The starting design was a 71-residue minibinder against a phage tail assembly protein from Acidaminococcus.

Target sequence: MAKKELDTVQNSAAEVEENVVVLHKPLADGTDKLVLDFERINGRTLISCEKQARKLDPAITVLALSQVYQALVAGAATNLKYDEVLNLSGKDFTALCLKAQGFLLQ

Starting binder: SERRRRLAELEGKTDEEVIRYYMIRMFRAQYSAEEIREVFDEFEEYAREHGLEEYLPEFRRQLRQLLRALQ

In silico complex, binder last:
């Protein structure tokens, strides 16, 4: 228990938070941050989100620019329903959609 | 100029490749309102010159989305 060489916690913490949205307005259950788990997103999820996005917005020409598609993918990555993503504050919704867009542009 | 060099690099690319190029440039510019607007203005000029005007509404939505995120 006396062996201590603590690396800087700062470097480790900063690297982990890029797929996190800290909510300006917490969810009803008190959740104050959302973690986007893009590792769970596979081709079946992307195709399912696309089908739903095109039903919701038939005018989509570029999927990666569609906020509907971004919101659906973000919902899948945070385990939120589409309506729950839509109910976020405008700032939190925008931040979450941009995280999903970053994933889609890789 | 740098703009002229970038436009020369787009020569011969498909519409899909050009759209992806500008999407990525705007996304990478997301931390500077000035850069976001500069990239959008460059795309708008390109799109009007090359018949890509149908994509302008979606890129304008991306412009607003990125600027909103900076507030």
């Amino acid at each position: 228990m006396a062996k201590k060489e603590l690396d800087t916690v700062q470097n480790s913490a900063a690297e982990v938070e890029e797929n996190v949205v800290v909510l300006h307005k917490p969810l009803a259950d008190g959740t104050d941050k959302l973690v986007l788990d893009f590792e769970r997103i596979n081709g079946r999820t992307l195709i399912s989100c696309e089908k739903q996005a095109r039903k919701l917005d038939p005018a989509i020409t570029v999927l990666a620019l569609s906020q509907v598609y971004q919101a659906l993918v973000a919902g899948a990555a945070t385990n939120l329903k589409y309506d729950e993503v839509l109910n976020l504050s405008g700032k939190d919704f925008t931040a979450l959609c941009l995280k999903a867009q970053g994933f889609l542009l890789q | 100029s740098e703009r002229r060099r970038r436009l020369a690099e787009l020569e011969g690319k498909t519409d899909e490749e050009v759209i992806r190029y500008y999407m990525i440039r705007m996304f990478r510019a997301q931390y500077s309102a000035e850069e976001i607007r500069e990239v959008f203005d460059e795309f708008e000029e390109y799109a009007r010159e090359h018949g890509l005007e149908e994509y302008l509404p979606e890129f304008r939505r991306q412009l607003r989305q990125l600027l909103r995120a900076l507030q």

All structures and binding effects described here were computed, and none was measured in a laboratory.

The binder sat on the target through its second and fourth helices. From helix 2, I19, R20, M23 and F27 met a patch formed by target V62, A64, L65, Q101, G102 and L105. Helix 4 ran from Y55 and E58, beside target V62, past F59 and Q62 on target L65, to Q65, L66 and R68 along target L98 and T94. Each variant was made from the best design so far, the incumbent, and compared with it.

## Variant 1: A69M

Binder A69, on helix 4, only grazed target T94 and L98. In silico, the A69M variant's affinity declined relative to the incumbent. Methionine lay against target T94, A95 and L98, but binder Q65 lost its hydrogen bond to target Q70. The added bulk may have disturbed the fit nearby.

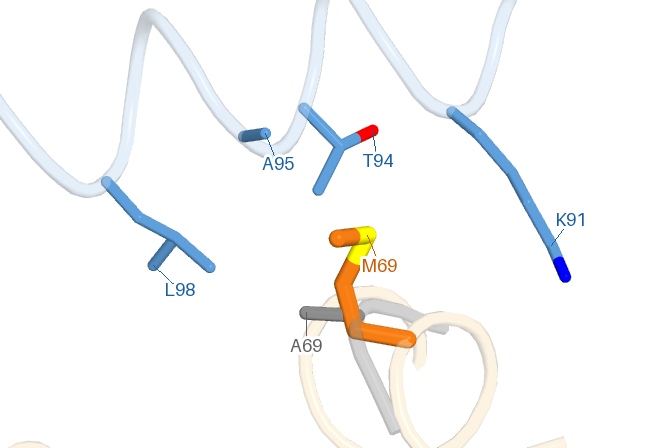
A69M beside target K91, T94, A95 and L98, with the old side chain gray, the new one orange and target residues blue. These views use one predicted model apiece and draw its polar contacts as dashes; the description keeps to bonds found in a majority of the models.

## Variant 2: E58D

Binder E58, on helix 4, hydrogen-bonded to target T61 and the backbone of T61 and V62, and leaned on both residues and L65. Following E58D, the complex showed improved predicted binding, and the mutation was kept. Aspartate only brushed those residues, and binder M23 left target A64. The contacts did not explain the gain, though a shorter acid might cost less to accommodate beside a nonpolar patch.

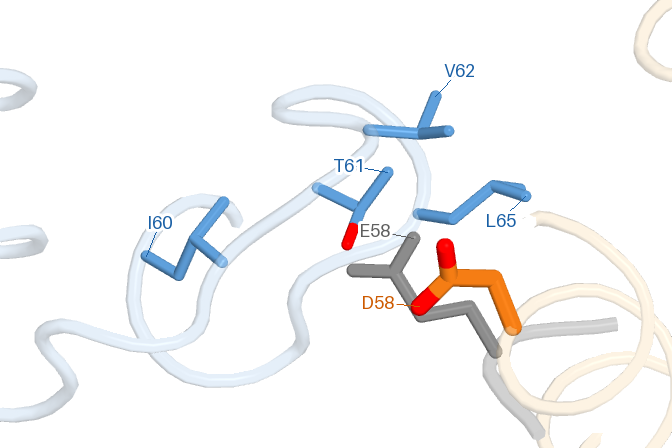
E58D with target I60, T61, V62 and L65.

## Variant 3: L66I

Binder L66, on helix 4, rested against target L98. Swapped into the incumbent, L66I impaired modelled binding. Isoleucine still reached that leucine, and binder M23 regained target A64. Leucine's particular shape may have mattered, since isoleucine branches closer to the backbone and suits a helix less well.

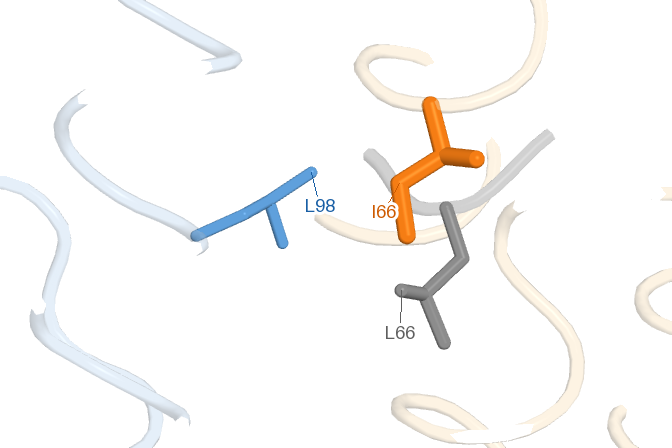
L66I with target L98.

## Variant 4: E54K

Binder E54, on helix 4, had no persistent contact with the target. After E54K, the binder showed a predicted gain in affinity, and this variant became the incumbent. Lysine formed no lasting contact either, so the charge reversal may have acted through longer-range electrostatics.

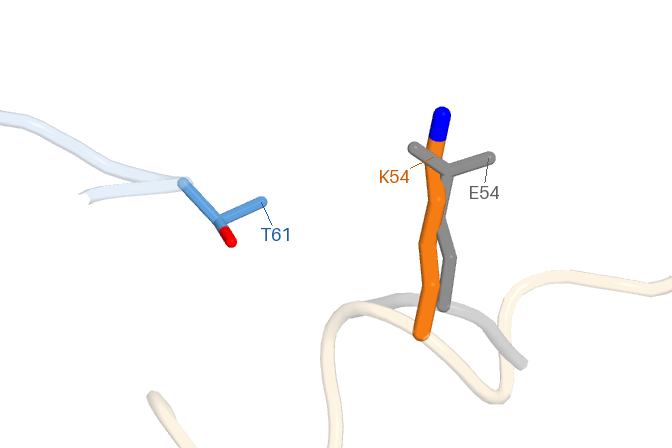
E54K with target T61.

## Variant 5: Q62R

In the incumbent, binder Q62 on helix 4 lay against target L65 and hydrogen-bonded to target Q101. The Q62R variant's computed affinity fell far below the incumbent's. The complex could not be modelled with confidence, leaving arginine's contacts unknown. A long, charged side chain probably fitted poorly where a neutral amide had served.

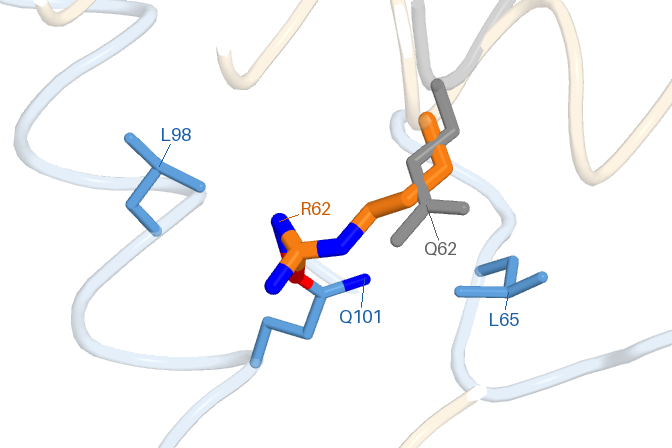
Q62R with target L65, L98 and Q101.

## Variant 6: A69V

Binder A69, with its light touch on target T94 and L98, was changed to valine. Following A69V, predicted binding was greatly impaired. Valine contacted target T94, A95 and L98, and binder D58 and R61 gained hydrogen bonds. However, binder R20 and Q62 lost theirs to target Q106 and Q101, respectively. As with methionine, a larger residue seemed to unsettle the interface.

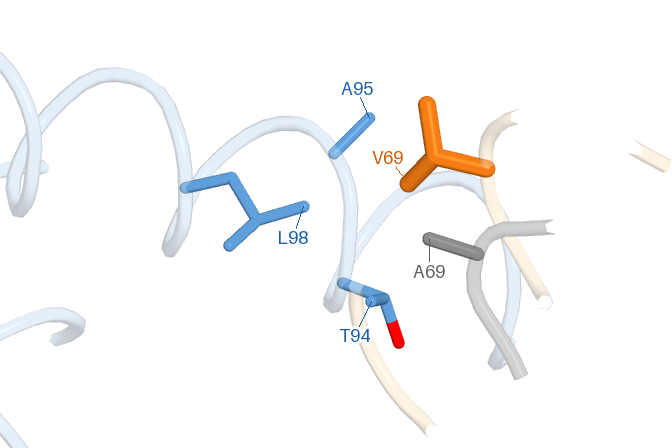
A69V with target T94, A95 and L98.

## Variant 7: L66K

Lysine replaced binder L66, the nonpolar partner of target L98. In the model, L66K sharply weakened binding. Lysine hydrogen-bonded to target Q101 instead of covering L98, while binder Q65 lost its bonds to target Q70 and Q101. Together with the isoleucine result, this suggested a need for both leucine's hydrophobicity and its shape.

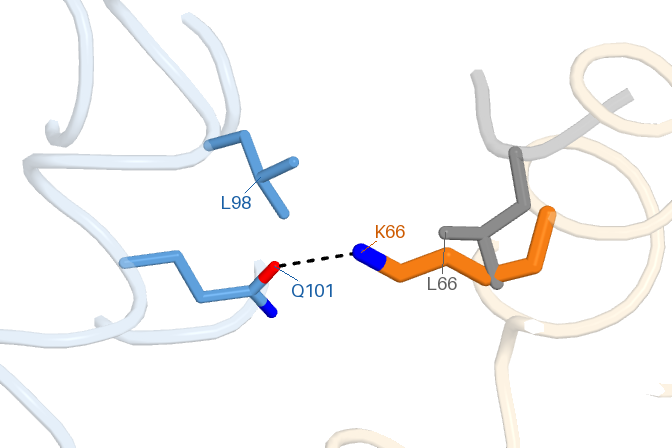
L66K with target L98 and Q101.

## Variant 8: F59Y

Binder F59, on helix 4, sat against target L65. After F59Y, the binder showed a loss in predicted affinity. The ring kept that contact, but binder Q62 and Q65 both stopped hydrogen-bonding to target Q101. Making room for the hydroxyl in nonpolar surroundings may have shifted the helix.

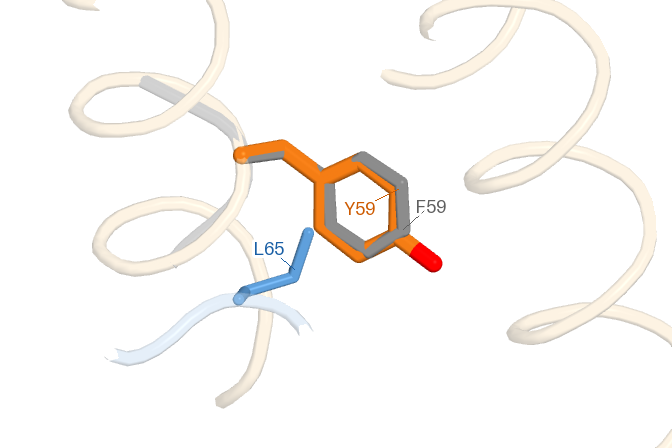
F59Y with target L65, the old binder laid onto the new pose.

## Variant 9: Q65H

Binder Q65, on helix 4, leaned on target Q67 and hydrogen-bonded to target Q70 and Q101. In silico, the Q65H variant's affinity dropped steeply. Histidine touched and hydrogen-bonded to target Q67 but made neither original bond, and binder L66 came off target L98. A rigid ring apparently could not reproduce the bridge made by a flexible amide.

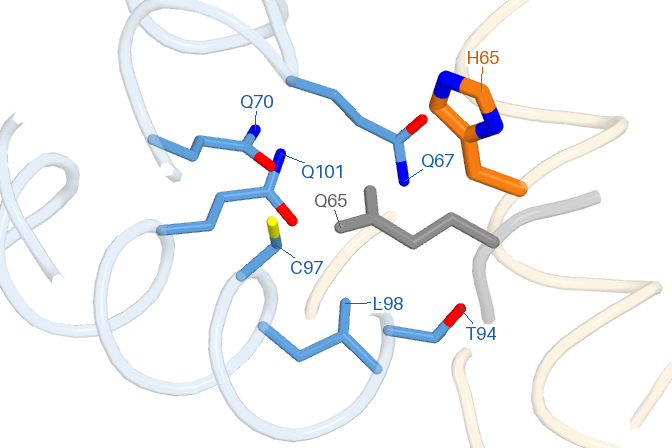
Q65H with target Q67, Q70, L98 and Q101.

## Variant 10: R61K

Binder R61, on helix 4, held no consistent target contact. Following R61K, predicted binding was essentially unchanged, and the incumbent stayed. Lysine also remained unengaged, so either positive side chain seemed acceptable.

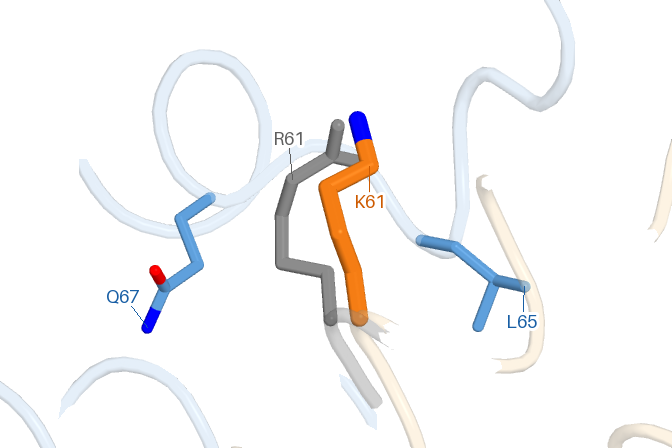
R61K with target L65 and Q67.

## Variant 11: R20L

Binder R20, on helix 2, hydrogen-bonded to the backbone of L105 and Q106 at the target's C-terminus. Introducing R20L impaired computed binding. Leucine merely skimmed target L105, and binder F27, D58 and Q65 also shed contacts. Arginine's reach and hydrogen-bond donors had probably helped anchor this end of the target.

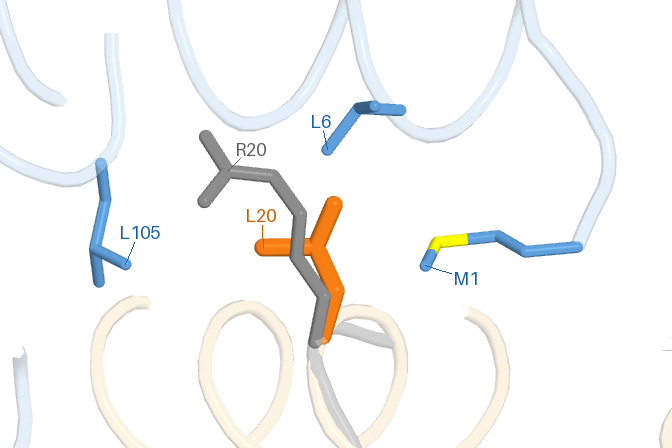
R20L with target M1, L6 and L105, the old binder laid onto the new pose.

## Variant 12: A69M

Methionine was tried again in place of binder A69, at the edge of target T94 and L98, now with E58D and E54K present. After A69M, the binder showed a large predicted loss in affinity. Methionine again met target T94, A95 and L98, but binder F27 lost target L98 and binder Q65 lost its bond to target Q101. Once more, filling this space appeared to cost better interactions elsewhere.

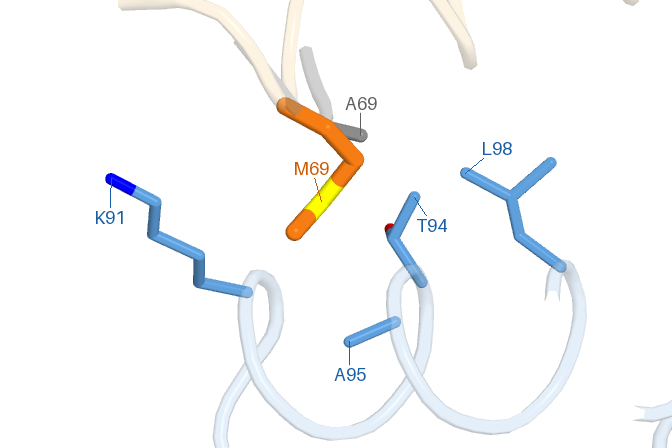
A69M with target K91, T94, A95 and L98.

## Variant 13: Q71D

Q71, the binder's last residue, lay in a loop and just reached target K91. The Q71D variant's modelled affinity was on par with the incumbent's, and it was not kept. The new residue hydrogen-bonded to target K91 through its own backbone, which probably counted for little at an exposed chain end.

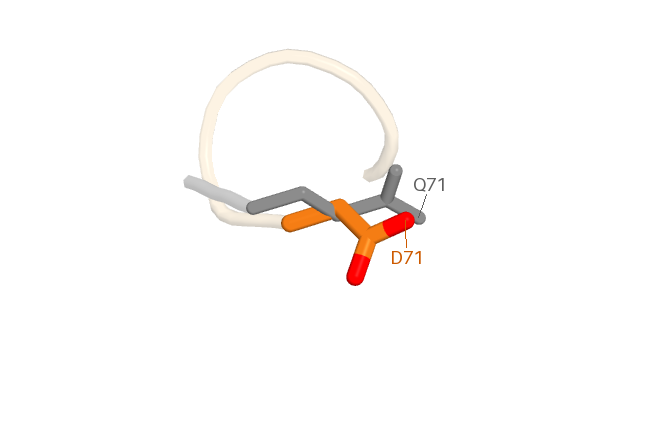
Q71D, with no target residue near enough to draw.

## Variant 14: Q65Y

Tyrosine replaced binder Q65, which touched target Q67 and bridged target Q70 and Q101. Following Q65Y, the complex showed poorer predicted binding. The ring spread over target Q67, T94 and L98, and the residue hydrogen-bonded to the T94 backbone. As with histidine, the original bonds vanished and binder L66 lost target L98, suggesting that a ring crowded out its neighbour.

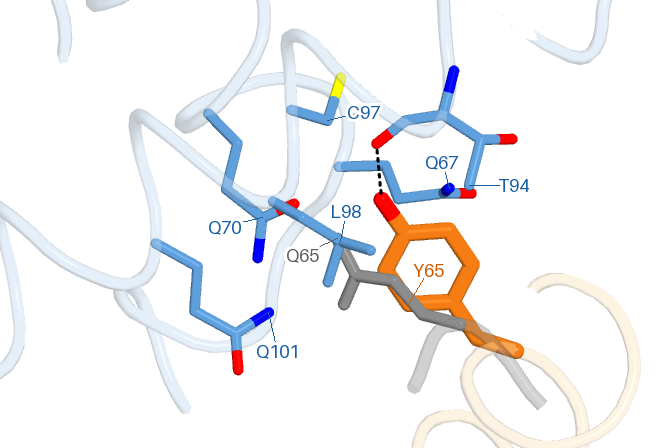
Q65Y with target Q67, Q70, T94, L98 and Q101.

## Variant 15: F27V

Binder F27, on helix 2, covered target L98, Q101, G102 and L105. Swapped into the incumbent, F27V severely impaired predicted binding. Valine reached only target Q101, and binder Y55, D58 and Q62 lost contacts too. Glycine has no side chain, so target G102 likely left a hollow that phenylalanine could fill and valine could not.

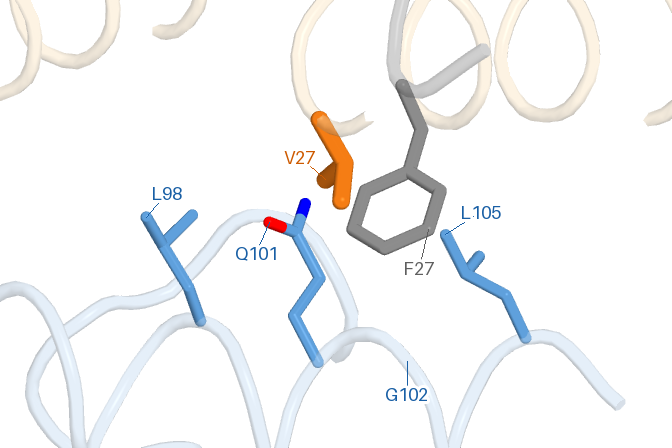
F27V with target L98, Q101, G102 and L105.

## Variant 16: Q30R

Binder Q30, on helix 2, made glancing contact with target L98. After Q30R, the binder gained computed affinity, and the mutation joined E58D and E54K in the incumbent. Arginine settled on no target residue, so contacts did not account for the gain. As with E54K, a more positive charge may have helped.

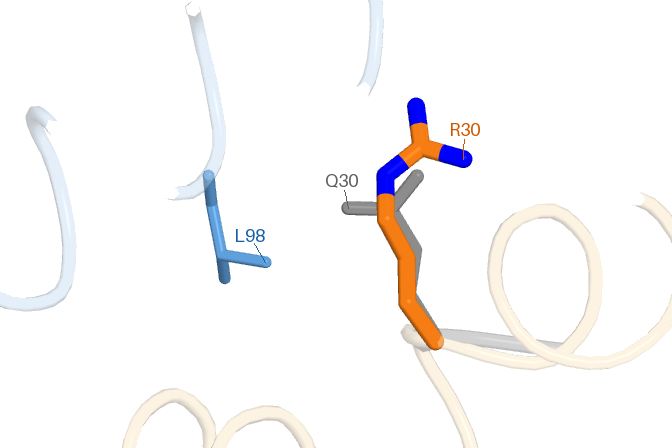
Q30R with target L98.

## Variant 17: E16D

Binder E16, on helix 2, made no regular contact with the target. In silico, the E16D variant's affinity roughly matched the incumbent's, and it was set aside. Aspartate kept the charge and likewise stayed clear of the target.

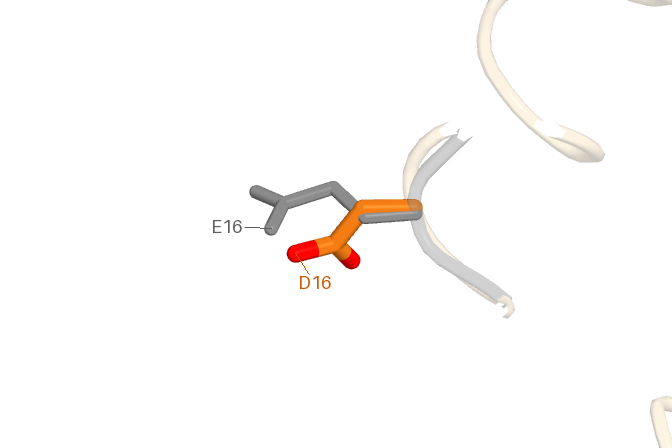
E16D, with the old binder laid onto the new pose and no target residue near enough to draw.

## Variant 18: Q65Y

Tyrosine was retried with Q30R present, where binder Q65 touched target Q67 and L98 and bonded to target Q70 and Q101. Following Q65Y, predicted binding was much weaker. Tyrosine contacted target Q67, T94 and L98 and hydrogen-bonded to the backbone of the latter two, but binder L66 again lost target L98. The new bonds seemed a poor exchange for the glutamine bridge and the leucine contact.

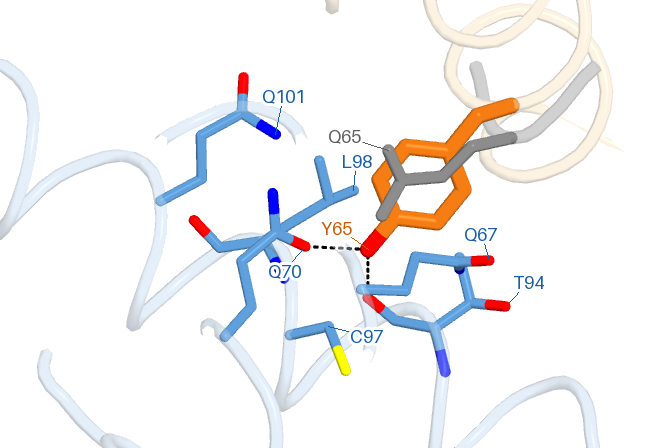
Q65Y with target Q67, Q70, T94, L98 and Q101.

## Variant 19: R28K

Binder R28, on helix 2, had no stable partner on the target. R28K left modelled binding about the same and was not carried forward. Lysine found no partner either, and although binder D58 gained contact with target L65, the charge-preserving swap appeared neutral.

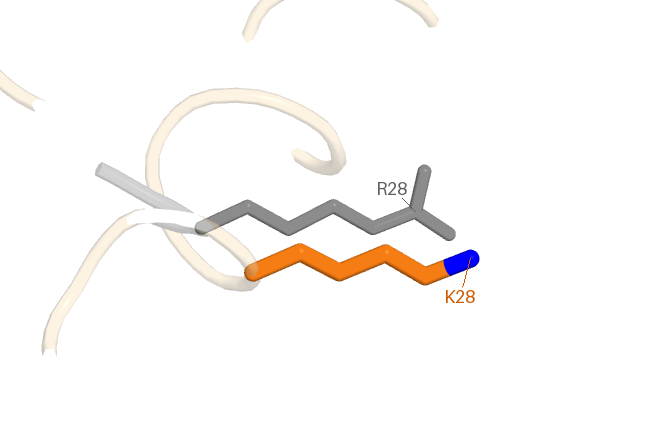
R28K, with no target residue near enough to draw.

## The final design and what the target wants

The best design carried Q30R, E54K and E58D. It was predicted to bind far better than the start, with a confidently modelled interface.

Final binder: SERRRRLAELEGKTDEEVIRYYMIRMFRARYSAEEIREVFDEFEEYAREHGLEKYLPDFRRQLRQLLRALQ

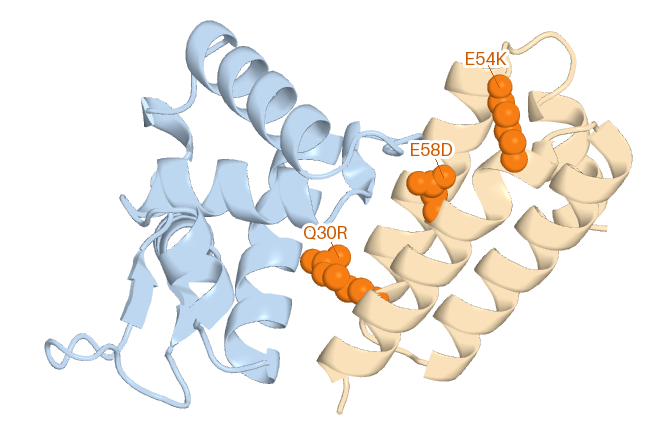
The final complex, with the target pale blue, the binder pale orange and the side chains that differ from the start as orange spheres.

The predictions favored a closely fitted nonpolar core: a large ring at binder F27 over target G102 and L105, phenylalanine rather than tyrosine at binder 59 against target L65, and leucine at binder 66 against target L98. Binder M23, Y55 and R68 also contacted the target but were never varied.

Around that core, they favored neutral amides at binder Q62 and Q65 to engage target Q101 and, from Q65, target Q70, along with arginine at binder 20 for the target's C-terminal backbone. At the margins, the shorter acid was preferred at binder 58 and positive residues at 30 and 54, although contacts explained none of these gains.

The changes to avoid, by these predictions, were enlarging binder A69, shrinking F27, placing a ring at 65, and putting a positive charge at 62 or 66. Added contacts at 65 and 69 repeatedly came with losses elsewhere, so the models favored preserving the existing fit over covering more of the target.